# Designing a minibinder against toxin CcdB

The target is toxin CcdB from Pseudomonadota.

Target sequence: MARFDVYEYKSMSVPVVLDMQADLLSDFVTCVVVPLVPEFTAGKEIAFKLKPVIQIREENYILMTTDMAAIKRKSLGKFVENIEKEHRQDVIEANDFLFQGL

Starting binder sequence: SLTREEAERLARESLEVVDAFHEKNPGKSGFLGPRSIPEARAFARAKGEEEAFEAFIRLVQMETRLEEIDEEEEAAQ

Computed backbone of the complex, before any changes:
């Protein structure tokens, strides 16, 4: 289990989530996740750097950065893919952009 | 900017607060929702949950800082 892992999630509107938890914090019950929603369902949510498009298994998802949450690690489902190699910068920039508006 | 040690300490302290909140409030949602951070803060304050909310925000900020530090260290190799 590593940062930038994508897991299935038991929500009709949020089929997968991105794990943002640093490895040094992996022993905690709670982890920070960002919802990923299919582009074909919610393409209007795309928002420049704040809600970028992320490709997972050749399908496009929108990183719903404004919906990030702390959830129990046990509610994470099956591992899907790690997106660090192709999307690390997209995620970091989205998080930075979110907090610039504070 | 924060050092790795400072960011790790703040992230751990923040996560302890969030964990304690969730243990006391097992039915609470783990998502912030589609609100802006100022709106979400105001909702948390109105519900008496501001401490947990601020800890969550700080946790996310420190997680992001730790990732930036990892990138800086990788680039220096």
């Amino acid at each position: 289990m590593a940062r930038f892992d994508v897991y299935e999630y038991k929500s009709m509107s949020v089929p997968v989530v991105l794990d943002m938890q640093a490895d040094l914090l992996s022993d905690f019950v709670t982890c920070v996740v960002v919802p990923l929603v299919p582009e074909f369902t919610a393409g209007k949510e795309i928002a420049f750097k704040l809600k970028p498009v992320i490709q997972i298994r050749e399908e496009n998802y929108i990183l719903m950065t404004t919906d990030m949450a702390a959830i129990k690690r046990k509610s994470l489902g099956k591992f899907v893919e790690n997106i660090e190699k192709e999307h690390r910068q997209d995620v970091i920039e989205a998080n930075d952009f979110l907090f610039q508006g504070l | 900017s924060l050092t790795r040690e400072e960011a790790e300490r703040l992230a751990r302290e923040s996560l302890e607060v969030v964990d304690a909140f969730h243990e006391k409030n097992p039915g609470k949602s783990g998502f912030l929702g589609p609100r802006s951070i100022p709106e979400a803060r105001a909702f948390a304050r109105a519900k008496g949950e501001e401490e947990a909310f601020e800890a969550f925000i700080r946790l996310v900020q420190m997680e992001t800082r730790l990732e930036e530090i990892d990138e800086e260290e990788e680039a220096a190799q």

Every structure and every effect on binding described here is computed rather than measured in an experiment.

## 1. D70E

D70E leaves predicted binding about the same. Aspartate or glutamate at this helix 3 position only grazes target R88, so the longer acid adds no substantial contact. The starting design remains the baseline, on which each mutant is built until one ranks better.

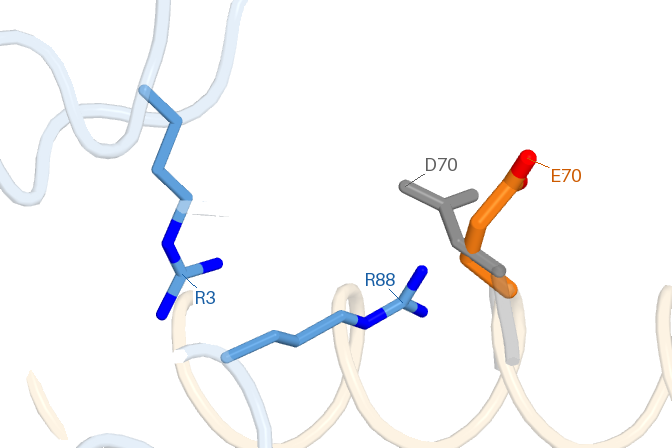
D70E near target R3 and R88, with the old side chain gray, the new one orange and target residues blue. Throughout, dashed lines are the polar contacts of just the one model drawn; some don't hold up in repeat predictions, and the text doesn't count them.

## 2. R12A

The R12A mutant ranks level with the baseline. In helix 1, the arginine rests against target F28, whereas alanine only brushes target L25 and F28. That packing appears dispensable, but removing it brings no advantage, and R12 stays.

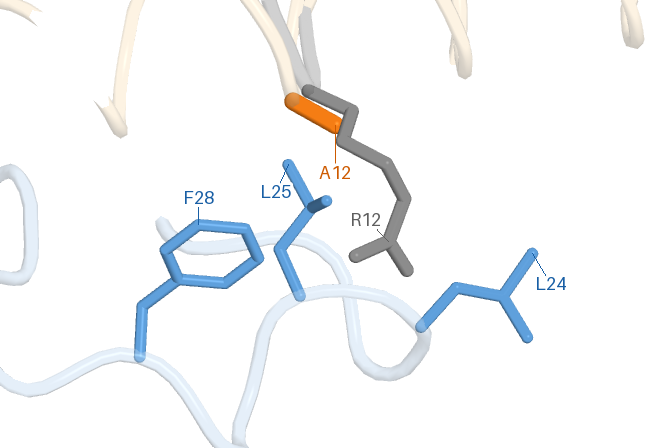
R12A beside target L24, L25 and F28.

## 3. P34G

With P34G, predicted binding is stronger. The loop proline scarcely reaches target D67, while the glycine backbone hydrogen bonds to D67 and to the backbone of target T66. Proline restricts the chain and lacks an amide hydrogen, so glycine probably lets the loop settle against its partner. Although binder E74 loses its salt bridge to target R88, this mutant becomes the baseline.

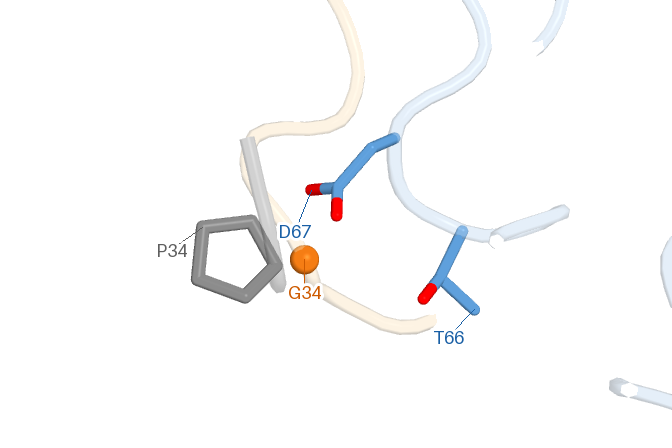
P34G next to target T66 and D67.

## 4. F31S

F31S is expected to have little effect on affinity. The loop phenylalanine skims target M68 and A70, and serine instead sits against target A69. Binder G30 and L32 gain backbone hydrogen bonds to target A70 and M68, respectively, while binder S29 loses its own to A70. Even with the binder's E74 salt bridge restored, the rearrangement brings no net benefit and is not kept.

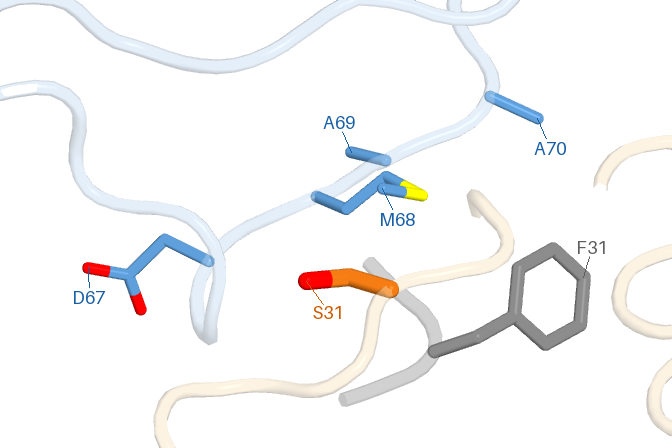
F31S alongside target D67, M68, A69 and A70.

## 5. Q61N

Q61N makes no appreciable difference to the ranking. Both amides lie against target F99 from helix 3, suggesting that this contact does not need the full length of glutamine. The baseline keeps Q61.

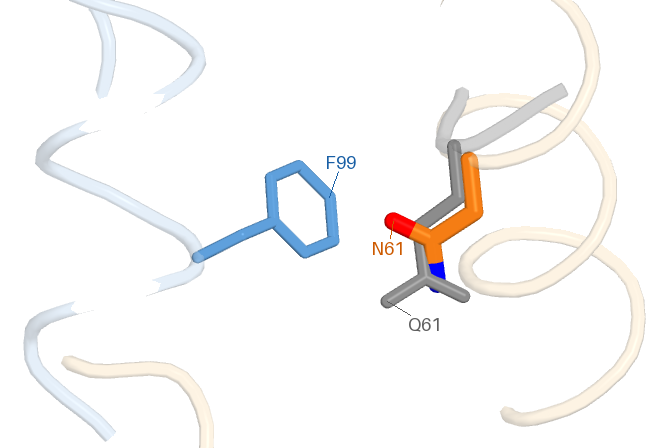
Q61N beside target F99.

## 6. V60Y

The V60Y mutant is expected to be a weaker binder. The helix 3 valine nestles among target V32, M68 and F99, a hydrophobic patch. Tyrosine may be too bulky there, but the mutant cannot be placed reliably on the target, so its contacts are unknown. Valine stays.

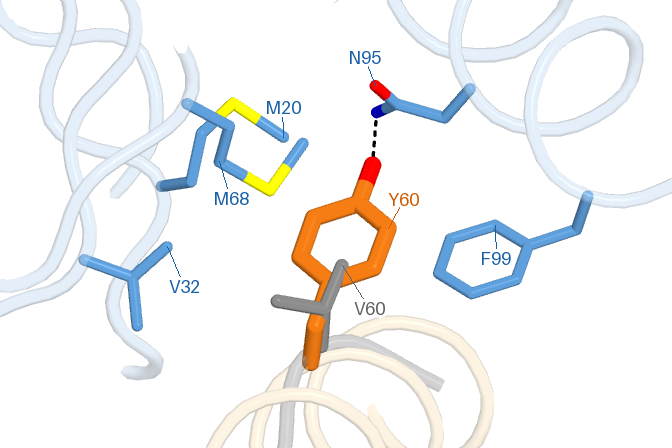
V60Y with target M20, V32, M68, N95 and F99.

## 7. S36W

Predicted binding is essentially unchanged by S36W. The loop serine has no lasting contact with the target, whereas tryptophan reaches target L50 and G101. Touching more surface does not necessarily improve a design, and the edit is set aside.

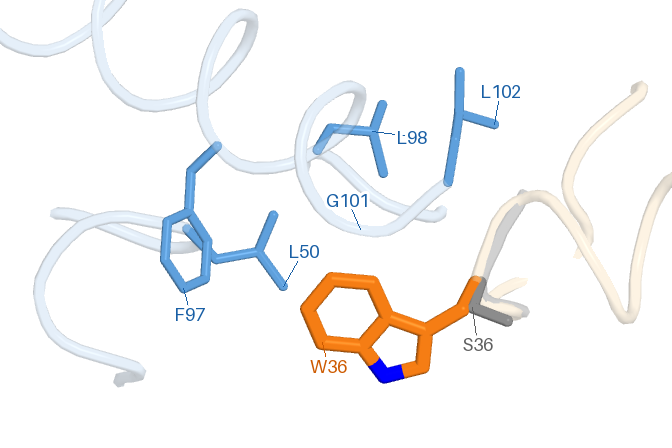
S36W near target L50, F97, L98, G101 and L102.

## 8. F56Y+V60Y

F56Y+V60Y ranks far worse. In the baseline, F56 of helix 3 covers target V32, M68, A69 and A70, adjoining the patch under binder V60. The mutant yields no trustworthy model of the complex. Since V60Y alone costs less, F56Y seems to add to the damage, perhaps by pushing a hydroxyl into nonpolar surroundings. Both edits are dropped.

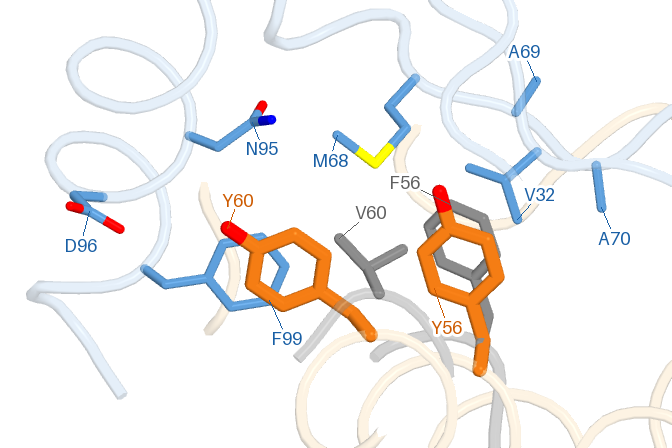
F56Y+V60Y with target V32, M68, A69, A70 and F99.

## 9. L15F+F56S

L15F+F56S is expected to reduce affinity sharply. Binder L15 normally lies against target L25, F28 and T30, so the pair alters hydrophobic contacts on both helix 1 and helix 3. Phenylalanine might crowd the first site, and serine might leave a gap at the second. The bound arrangement is uncertain, however, and neither edit can be blamed individually. The baseline stands.

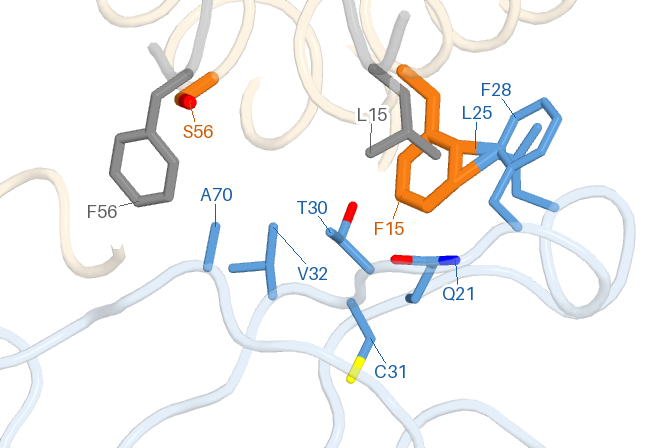
L15F+F56S with target Q21, L25, F28, T30, V32 and A70.

## 10. E67M

E67M makes predicted binding much stronger. The helix 3 glutamate forms salt bridges with target R3 and R88, but it also lies near the negative charge of target E84 and against nonpolar F4 and I92. Methionine keeps the packing with target R3, F4 and I92 and extends it to M20 and V91. Nearby, binder E63 gains a salt bridge to target R3.

The site seems to be a hydrophobic pocket with a charged rim, better served by a flexible nonpolar chain than by an acid that must shed water to enter. E67M joins P34G in the baseline.

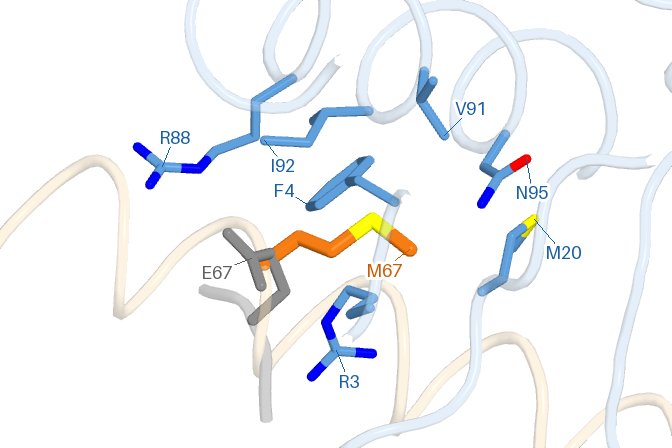
E67M among target R3, F4, M20, R88, V91 and I92.

## 11. V60W

The V60W mutant is expected to be a far weaker binder. Tryptophan retains valine's contacts with target M68 and F99, adds target M20, V32, V33 and V34, and hydrogen bonds to target N95. Meanwhile, binder F56 loses touch with target V32. As with tyrosine, the likely problem is size: the added contacts may reflect crowding more than fit. V60 is retained.

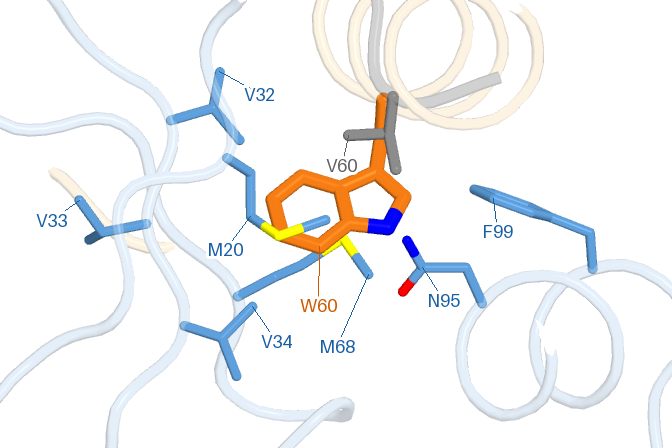
V60W among target M20, V32, V33, V34, M68, N95 and F99.

## 12. Q61R

Q61R ranks about the same as the baseline. Arginine leans on target F99 just as glutamine and asparagine do, so the position appears tolerant of both length and positive charge. The edit is not carried forward.

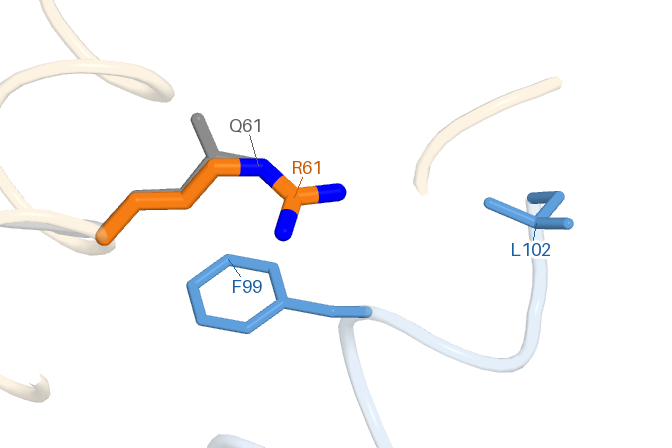
Q61R near target F99 and L102.

## 13. E16S+E74Q

Predicted binding is weaker with E16S+E74Q. In helix 1, serine gives up most of glutamate's contact with target F28. In helix 3, neutral glutamine loses the salt bridge to target R88 and finds no stable partner. Either loss could contribute, as could small shifts elsewhere, and both glutamates stay.

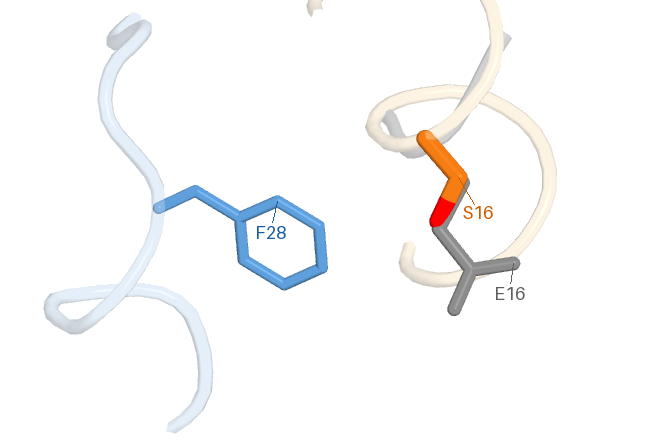
E16S beside target F28.

## 14. G30P+F31S

G30P+F31S is expected to enhance affinity. Where glycine only grazes target A69, proline rests on target A70 and makes a backbone hydrogen bond with it, replacing the one from binder S29. At position 31, packing moves from target A70 to A69. Binder helix 1 also gains contacts with target Q21, F28 and T30, although binder E16 leaves F28.

Proline may stiffen the loop in a shape that suits the target strand. F31S alone is neutral on an earlier baseline, but G30P is untested alone, so the credit belongs to the pair. Both enter the baseline.

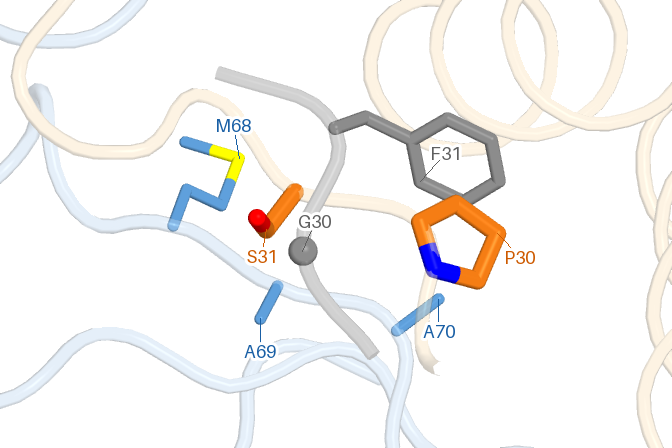
G30P+F31S alongside target M68, A69 and A70.

## 15. R12M+E74R

R12M+E74R leaves the ranking about where it is. Methionine preserves the packing against target L25 and F28 but loses arginine's hydrogen bond to the backbone of target L24. Binder R74 touches target R88, replacing a salt bridge with neighboring positive charges. Unless the edits offset each other, neither polar contact seems essential. The baseline is unchanged.

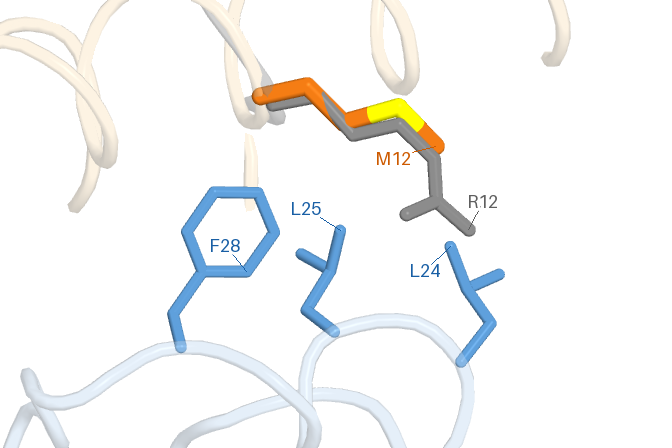
R12M beside target L24, L25 and F28.

## 16. D19Y

The D19Y mutant ranks worse. From helix 1, aspartate hydrogen bonds to the backbone of target V29 and T30 and to the T30 side chain. Tyrosine merely lies against V29. A compact carboxylate is well suited to accepting hydrogen bonds from a loop, and losing that network probably explains the decline. D19 stays.

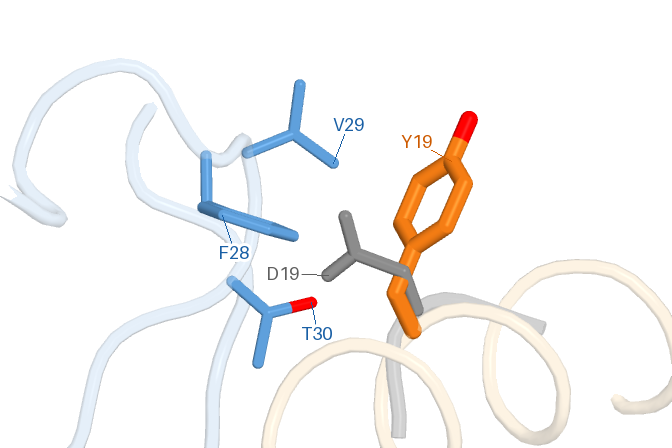
D19Y next to target F28, V29 and T30.

## 17. L15Q

With L15Q, predicted affinity holds steady. Leucine fits against target Q21, L25, F28 and T30, while glutamine keeps the F28 contact and hydrogen bonds to Q21 and T30. At this partly polar site, the new bonds may make up for the lost packing. The baseline retains leucine.

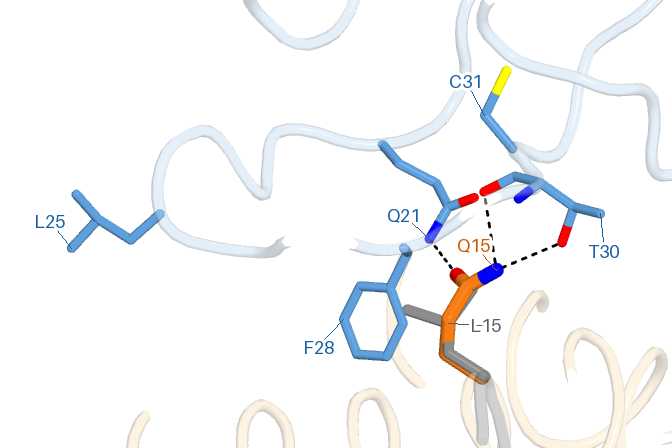
L15Q among target Q21, L25, F28, T30 and C31.

## 18. S29D

S29D ranks neither better nor worse. The loop serine hydrogen bonds to the backbone of target A70 and touches target I71. Aspartate touches both but lacks that bond, an apparently even exchange that is not adopted.

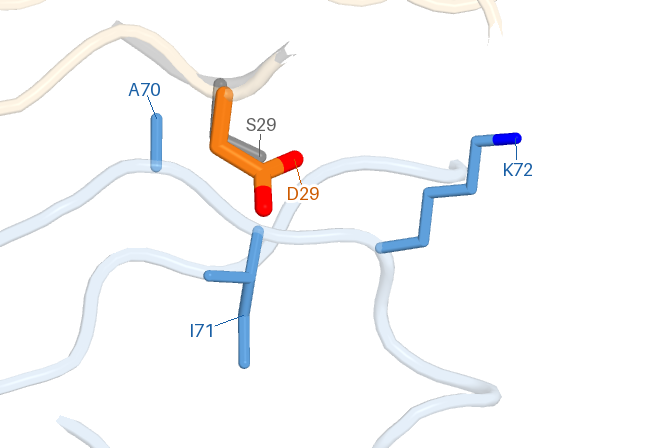
S29D near target A70, I71 and K72.

## 19. D70Y

D70Y is expected to reduce affinity. It removes a negative charge near target E84, but the tyrosine only brushes target A22, L24 and R88. Binder P30, L32 and E68 lose their packing with target A70, M68 and I92, respectively, while helix 3 gains hydrogen bonds elsewhere. These mixed changes give no clear explanation, and D70 stays.

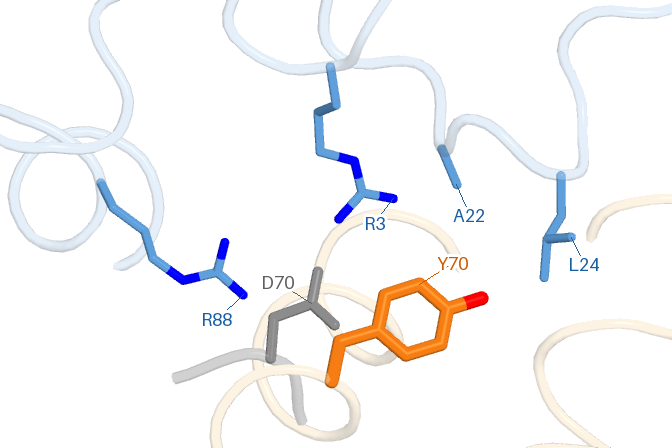
D70Y near target R3, A22, L24 and R88.

## The final design

The best design carries G30P+F31S+P34G+E67M. It ranks far better than the start, and its interface is predicted with confidence.

Final binder sequence: SLTREEAERLARESLEVVDAFHEKNPGKSPSLGGRSIPEARAFARAKGEEEAFEAFIRLVQMETRLMEIDEEEEAAQ

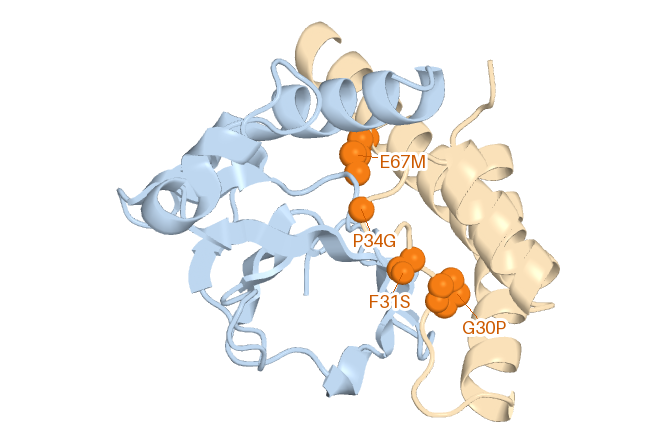
The final complex, with the target pale blue, the binder pale orange and side chains that differ from the start as orange spheres.

## What CcdB wants from a binder

The predictions favor a nonpolar face of well-matched size on binder helix 3. Methionine at 67 suits the pocket formed by target F4, M20, V91 and I92. Compact valine at 60 meets target M68 and F99, and phenylalanine at 56 covers target M68 to A70, although the evidence for F56 comes only from paired edits.

In the binder loop, they favor backbone pairing along target T66 to A70, with glycine at 34 and proline plus serine at 30 and 31. On helix 1, they favor aspartate at 19, hydrogen bonded to target V29 and T30, while position 15 accepts leucine or glutamine. Binder positions 12, 29, 36 and 61 tolerate the alternatives tried.

The predictions argue against large aromatics at binder position 60, tyrosine at 19 or 70, proline at 34 and glutamate at 67, as well as the pairs L15F+F56S and E16S+E74Q. Overall, they reward side chains that fit the target's hydrophobic surface without crowding it and that preserve hydrogen bonds to its backbone.